A tryptophan stands on one of the target's helices, its broad aromatic ring offering a surface for a binder to lean against. Near it lie an isoleucine, a phenylalanine and a negatively charged glutamate. The target is coiled-coil-helix-coiled-coil-helix domain-containing protein 7 from Opiinae, possibly a single domain of it, and the binder is a nanobody.

Target sequence: MAKNKSEIETVRQEAILKNPCFEESEGTRKCLEKNVYDRKPCFLYFENFKRCKQFWNIVKWTRRSEGIEPELPPPDERKKIKAEFMQKLHGQ

Starting nanobody: QVQLQESGGGSVQAGGSLRLSCVASGSVSGIKRTDWYRQAPGKQRELVAGIWSGGSTSYGDFVKGRFTISRDNAKNTVYLQMDSLKPEDTAVYYCAAITVTPDLTLSRYWGHGTQVTVSS

Predicted complex (target, then binder):
């Protein structure tokens, strides 16, 4: 039995909640579908997804060290926190 | 490869002050953050203070304005100024350096630790 639109959106929102790199993973999936699952033309999408995961691991590690909960920021805070950490990692 | 050497620990009466130093050597250009941790007997290691290479700082709640972390980039040294010391501040204090490569690989390095003892 196919899931209805409400159930599909719920699963999507749960994925976004747990995965700060959801859009990057979707970009990789769409690239693979367009290229009949040939990975070579999608190299930059894989690299972008990898770097996204590494960035958010640094964010989570830092927040855990500082006793901040939740370790993974909720979706509505992620844009602000990303900007703050980009300054910390690239600042003088 | 980063090596860290703490100094400045010792014994002091309650209400006194100490300044801890953490000198980094080796591949220091990759250091993005330096922390001070402490561990008292029978307790878990806890963050005291941290400083990002860009100057942003953070402190553990128990610090309550009594400690100040600072950095001298010319000397590759991070300091912890500890004022209004209390007996409960007695612990081994550790320096930790966090390096991040351009490809966002994180590594953590620890110093040997320095003992701080505060008498009532």
């Amino acid at each position: 039995m196919a899931k209805n639109k409400s159930e599909i959106e719920t699963v999507r929102q749960e994925a976004i909640l747990k995965n700060p790199c959801f859009e990057e993973s979707e970009g990789t999936r769409k690239c693979l579908e367009k290229n009949v699952y040939d990975r070579k033309p999608c190299f930059l999408y894989f690299e972008n997804f990898k770097r996204c995961k590494q960035f958010w691991n640094i964010v989570k590690w830092t927040r855990r060290s500082e006793g901040i909960e939740p370790e993974l920021p909720p979706p509505d805070e992620r844009k602000k926190i990303k900007a703050e950490f980009m300054q910390k990692l690239h600042g003088q | 490869q980063v090596q860290l050497q703490e100094s400045g620990g010792g014994s002091v009466q309650a209400g006194g002050s100490l300044r801890l130093s953490c000198v980094a050597s080796g591949s220091v250009s990759g250091i993005k953050r330096t922390d001070w941790y402490r561990q008292a007997p029978g307790k878990q290691r806890e963050l005291v203070a941290g400083i990002w290479s860009g100057g942003s700082t953070s402190y553990g709640d128990f610090v309550k304005g009594r400690f100040t972390i600072s950095r001298d980039n010319a000397k590759n040294t991070v300091y912890l100024q500890m004022d209004s010391l209390k007996p409960e501040d007695t612990a081994v204090y550790y320096c930790a350096a966090i390096t991040v490569t351009p490809d966002l690989t994180l590594s953590r390095y620890w110093g040997h630790g320095t003992q701080v003892t505060v008498s009532s």

Residues are numbered sequentially along each chain, without an antibody numbering scheme. All structures and binding outcomes here are computer predictions rather than measurements.

That tryptophan is the target's W61, and the nanobody's CDR3 loop meets it with I98, L106 and R108. The target's glutamate, E66, faces CDR1, CDR2 and the framework residue L47. In CDR2, W52 rests against the target's T62, F85 and K88. Each step tests a mutation on the baseline, the best design so far.

What happens with K32Q, in CDR1, where the lysine hydrogen-bonds to the backbone of the target's L89? Predicted affinity is much lower, and the variant cannot be placed on the target with any confidence. Glutamine can donate hydrogen bonds too, but it is shorter and uncharged, so lysine's reach or charge probably matters.

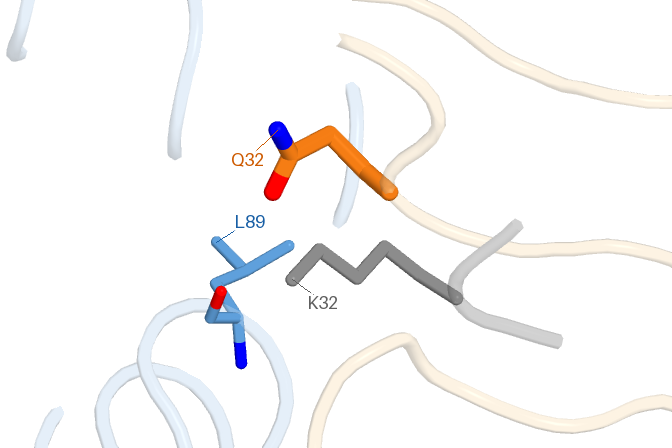
K32Q near the target's L89, with the old side chain gray, the new one orange and target residues blue. In every panel, a dashed line is a polar contact in that particular model; a bond that most other predictions lack is treated as absent in the text.

How does T105S fare, given that this CDR3 threonine only grazes the target's Q54? Predicted affinity is lower. Serine grazes the same residue. Elsewhere, the binder's Y37 gains a hydrogen bond to the target's S65, and W52 trades the target's T62 for L89. These rearrangements do not clearly explain the loss.

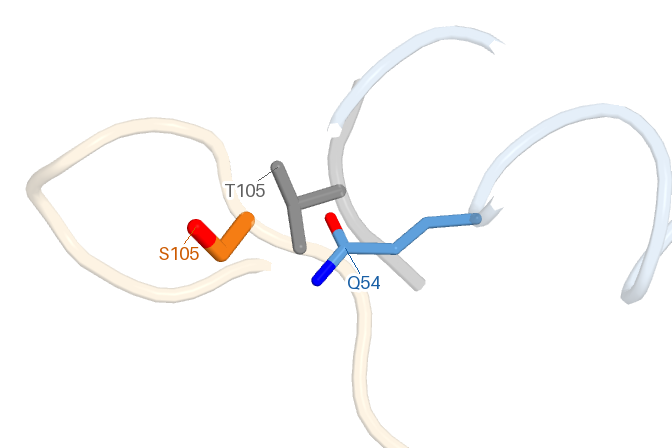
T105S beside the target's Q54, with the old binder laid onto the new pose.

R108, in CDR3, lies against the target's W61, so what does R108F do? It lowers predicted affinity. Phenylalanine still meets W61, leaving no lost contact to blame. One possibility is that arginine's positive charge suits the electron-rich tryptophan ring better than a neutral aromatic group does.

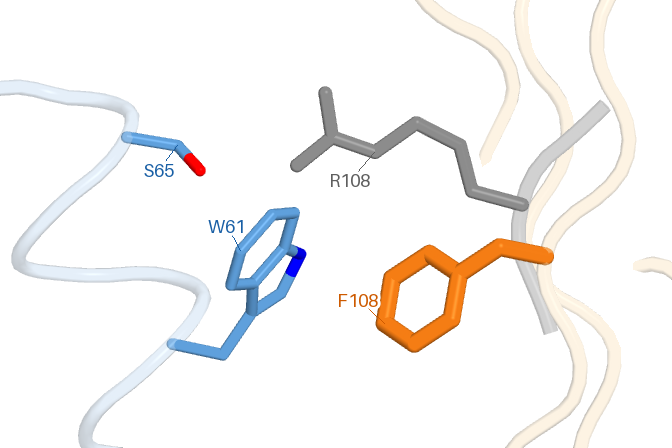
R108F with the target's W61 and S65.

What about R33F, at the CDR1 arginine that forms a salt bridge with the target's E66? Predicted affinity falls steeply, and no reliable binding arrangement emerges. Phenylalanine offers a carboxylate neither a charge nor a hydrogen bond, which suggests that the salt bridge helps anchor the nanobody.

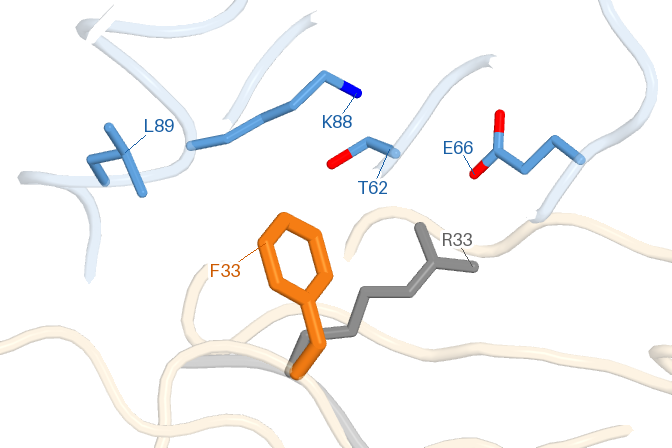
R33F among the target's T62, E66, K88 and L89, with the variant laid onto the earlier design's pose.

The CDR3 residue L104 nestles against the target's F55 and I58. What comes of L104N? The variant has lower predicted affinity. Asparagine leaves both partners and just brushes the target's H90, while the binder's I98 loses W61 and W52 picks up L89. A polar amide is probably a poor match for that hydrophobic patch.

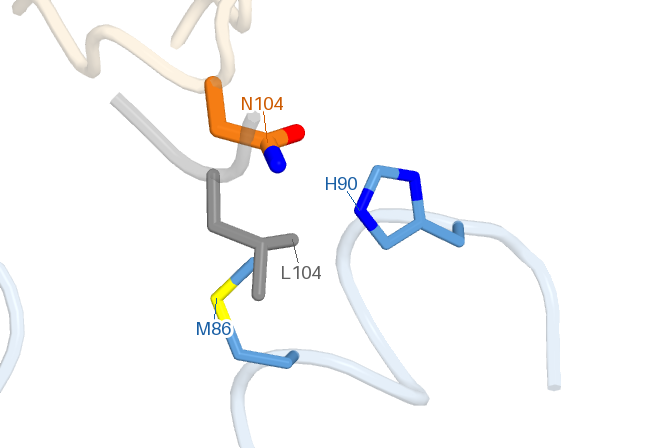
L104N with the target's M86 and H90, the old binder laid onto the new pose.

And L104V, which puts a smaller hydrophobic side chain in place of the leucine touching F55 and I58? Predicted affinity is again lower. Valine makes only glancing contact with the target's R51 and Q54, though W52 gains the target's L89. Being hydrophobic seems insufficient without leucine's length.

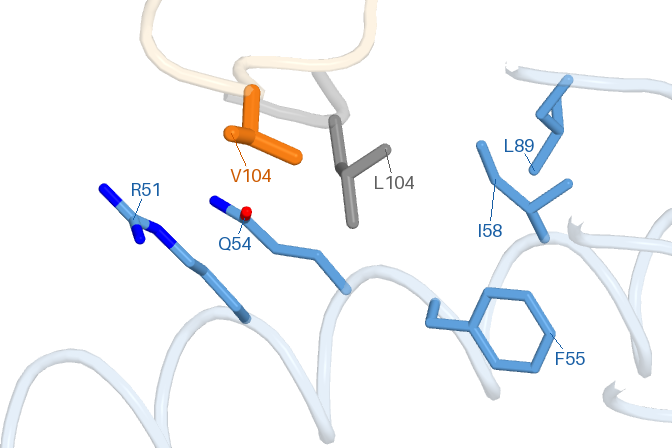
L104V with the target's R51, Q54, F55, I58 and L89.

How does L104S compare, with a small hydroxyl side chain replacing that same leucine? It too has lower predicted affinity than the baseline. Serine sits against the target's Q54 and hydrogen-bonds to it, and the pose shifts. The binder's K32 gives up its hydrogen bond to L89 and meets I58, while W52 gains I58 and L89. The new bond apparently cannot repay what is lost, and all three substitutions point to leucine's nonpolar reach toward F55 and I58.

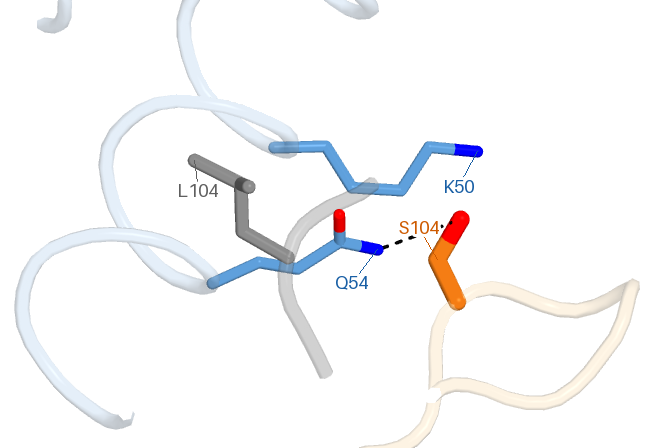
L104S with the target's K50 and Q54, the old binder laid onto the new pose.

In CDR2, S56 makes light contact with the target's K88. What is the effect of S56R? Predicted affinity drops sharply, and the nanobody's placement becomes uncertain. A long, positive side chain beside a lysine could cause repulsion or crowding, though there is no dependable structure to tell which.

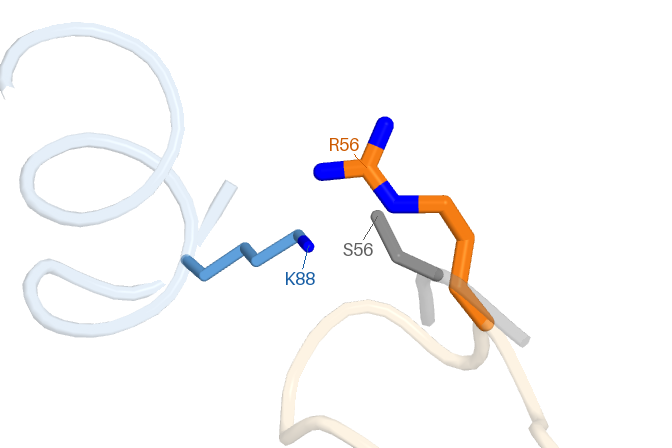
S56R next to the target's K88.

What follows from S58H, where the CDR2 serine hydrogen-bonds to the target's E66? Predicted affinity is higher, and this design becomes the baseline. Histidine rests against E66 in place of the hydrogen bond, and in CDR3 the backbone of P102 gains a hydrogen bond to the target's R51. The ring may cover more of the glutamate than serine could, and may seat the nanobody so that the distant bond can form.

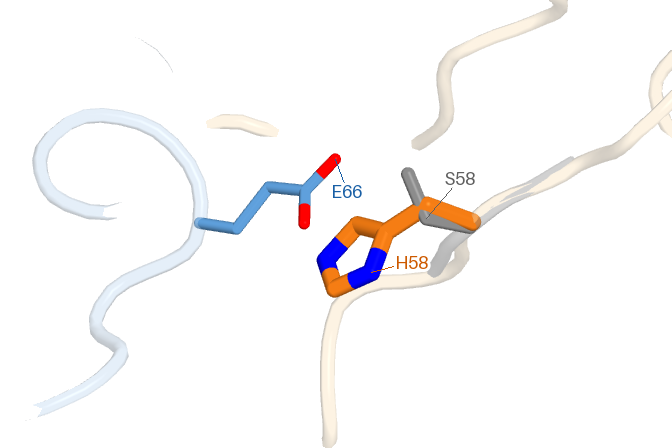
S58H beside the target's E66.

With H58 in place, what does R33G do to a binder whose arginine pairs with the target's E66? Predicted affinity is far lower, with no trustworthy model of the complex. Glycine may loosen the loop, but the simpler reading also covers phenylalanine: neither replacement can make the salt bridge.

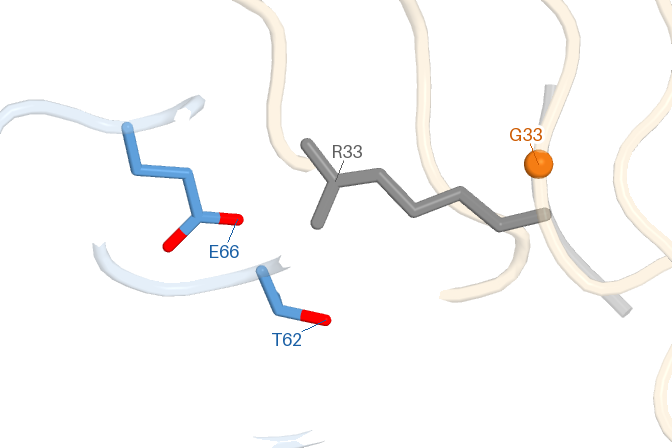
R33G with the target's T62 and E66.

The binder's G54, in CDR2, skims G91 and Q92 at the end of the target chain. How does G54Q turn out? Predicted affinity rises, and the mutation joins S58H in the baseline. Glutamine lies against the target's Q87, K88 and G91. It probably fills space that glycine left empty, with a neutral, polar group suited to these surroundings.

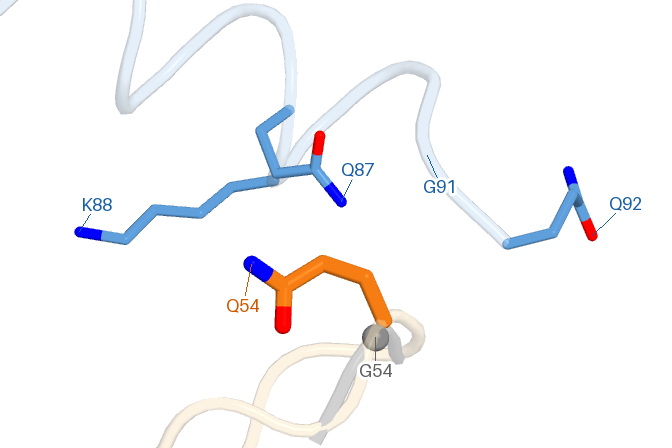
G54Q with the target's Q87, K88, G91 and Q92.

V100, in CDR3, touched the target's L89 at the start and rests on I58 in the present baseline. What does V100I bring? Predicted affinity is about the same, so valine stays. Isoleucine also meets I58, and its extra carbon seems to be accommodated without adding anything useful.

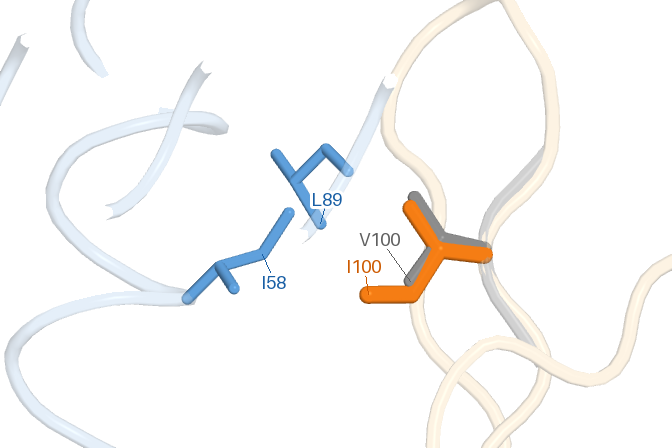
V100I with the target's I58 and L89.

What of L106T, at the CDR3 leucine spanning the target's I58 and W61? The result is lower predicted affinity. Threonine keeps I58 but loses W61, even as the binder's V100 regains the target's L89. The shorter, more polar side chain likely cannot cover both hydrophobic neighbors.

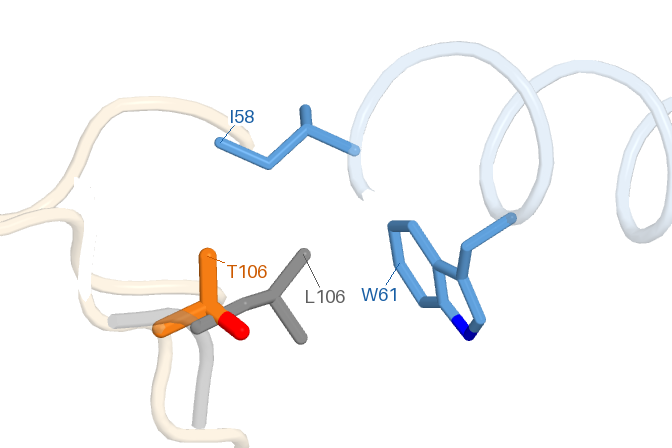
L106T with the target's I58 and W61.

Where does T105A lead, given the threonine's faint contact with the target's Q54? Predicted affinity is essentially unchanged, and the baseline keeps threonine. Alanine has no lasting contact with the target, so this side chain appears to contribute little directly. The earlier loss with serine, on a different baseline, remains unexplained.

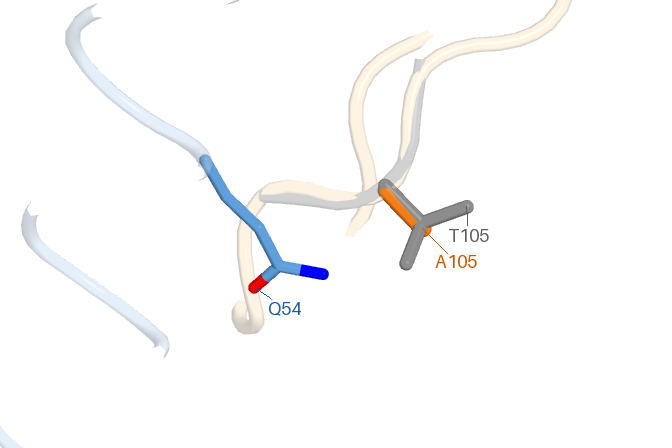
T105A near the target's Q54.

The binder's own Q54 now lies along the target's Q87, K88 and G91. What happens with Q54K? Predicted affinity goes down. Lysine only brushes those residues and the target's H90. Its positive charge may be repelled by K88, so length alone does not seem to account for glutamine's advantage over glycine.

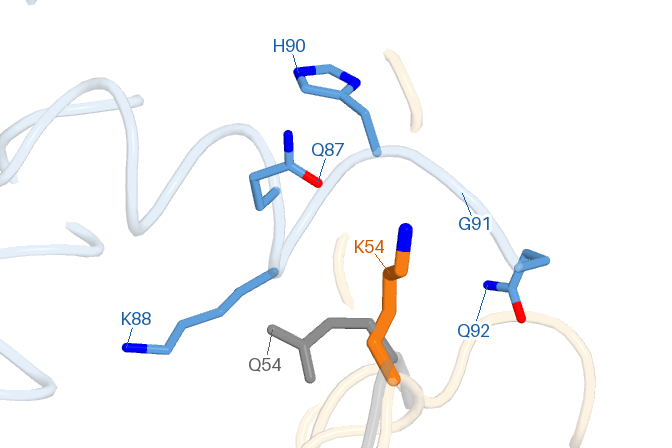
The binder's Q54K with the target's Q87, K88, H90, G91 and Q92.

How does R33G behave on a baseline carrying both H58 and Q54, with the arginine still bridging to the target's E66? Once more, predicted affinity is much lower and the complex cannot be modelled reliably. The added CDR2 contacts apparently do not compensate for the missing salt bridge.

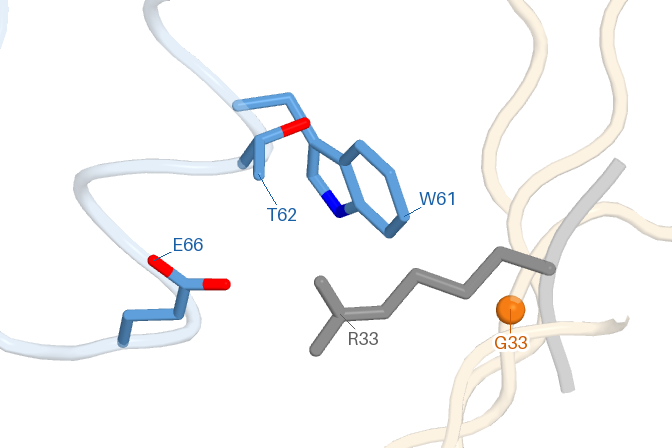
R33G with the target's W61, T62 and E66.

S53, in CDR2, is only just in touch with the target's K88. What does S53P do? Lower predicted affinity follows. Proline grazes K88 and L89, the binder's L47 gains the target's S65, and W52 gains I58 and L89. However, K32 and P102 lose their hydrogen bonds to the target, and L104 parts from F55. Proline's rigid backbone may reshape CDR2 and disturb the fit well beyond its own position.

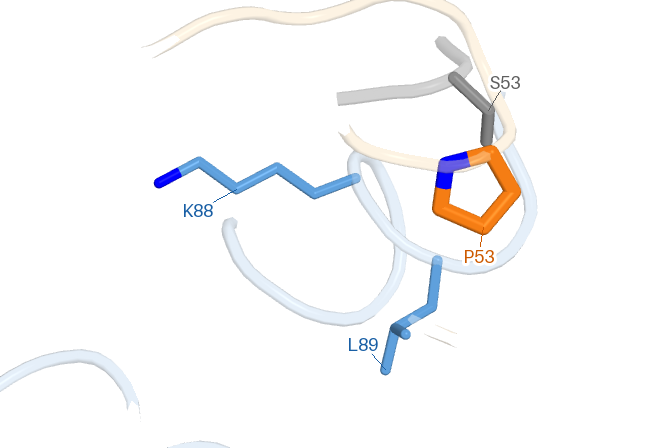
S53P with the target's K88 and L89.

And what comes of D103M, where the CDR3 aspartate lightly touches the target's R51 and Q54? Predicted affinity is lower. Methionine makes fuller contact with R51, but it removes a negative charge from beside that arginine. Aspartate may supply an attraction, or support the loop's shape, in a way that the closer contact cannot replace.

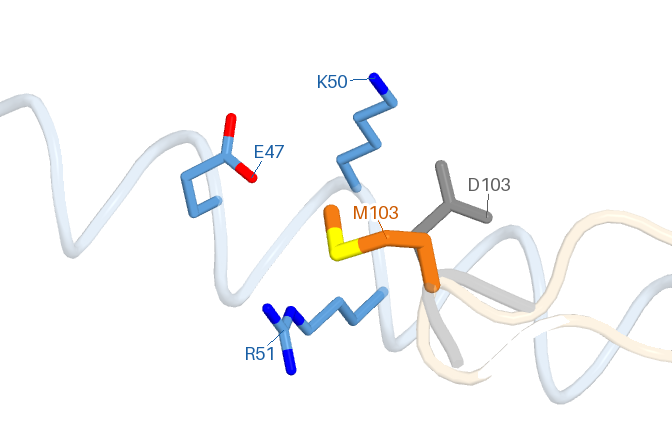
D103M with the target's E47, K50 and R51.

The best design overall carries S58H and G54Q. Its predicted affinity is much higher than that of the starting nanobody, and its modelled interface is moderately confident.

Final nanobody: QVQLQESGGGSVQAGGSLRLSCVASGSVSGIKRTDWYRQAPGKQRELVAGIWSQGSTHYGDFVKGRFTISRDNAKNTVYLQMDSLKPEDTAVYYCAAITVTPDLTLSRYWGHGTQVTVSS

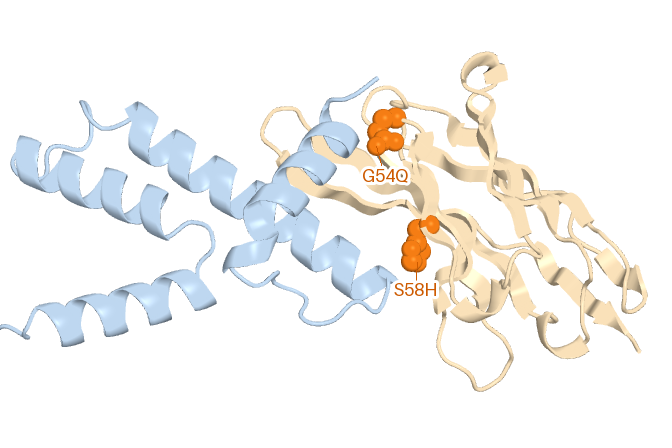
The final complex, with the target pale blue, the binder pale orange and the side chains that differ from the start as orange spheres.

For this target, the predictions favor long, positive side chains in CDR1: R33 to pair with the target's E66, and K32 to reach the backbone of L89. In CDR3 they favor leucines at 104 and 106 to cover the target's F55, I58 and W61, arginine at 108 against W61, and aspartate at 103 near R51. Valine and isoleucine serve about equally at 100. In CDR2 they favor histidine at 58 against E66 and neutral glutamine at 54 along the target's Q87, K88 and G91. The binder's L47, W52, I98 and P102 also contribute contacts, but none is tested by mutation.

The predictions disfavor removing either CDR1 charge, replacing the CDR3 leucines with shorter or polar residues, putting proline at 53, and adding a positive charge at 54 or 56, beside the target's K88.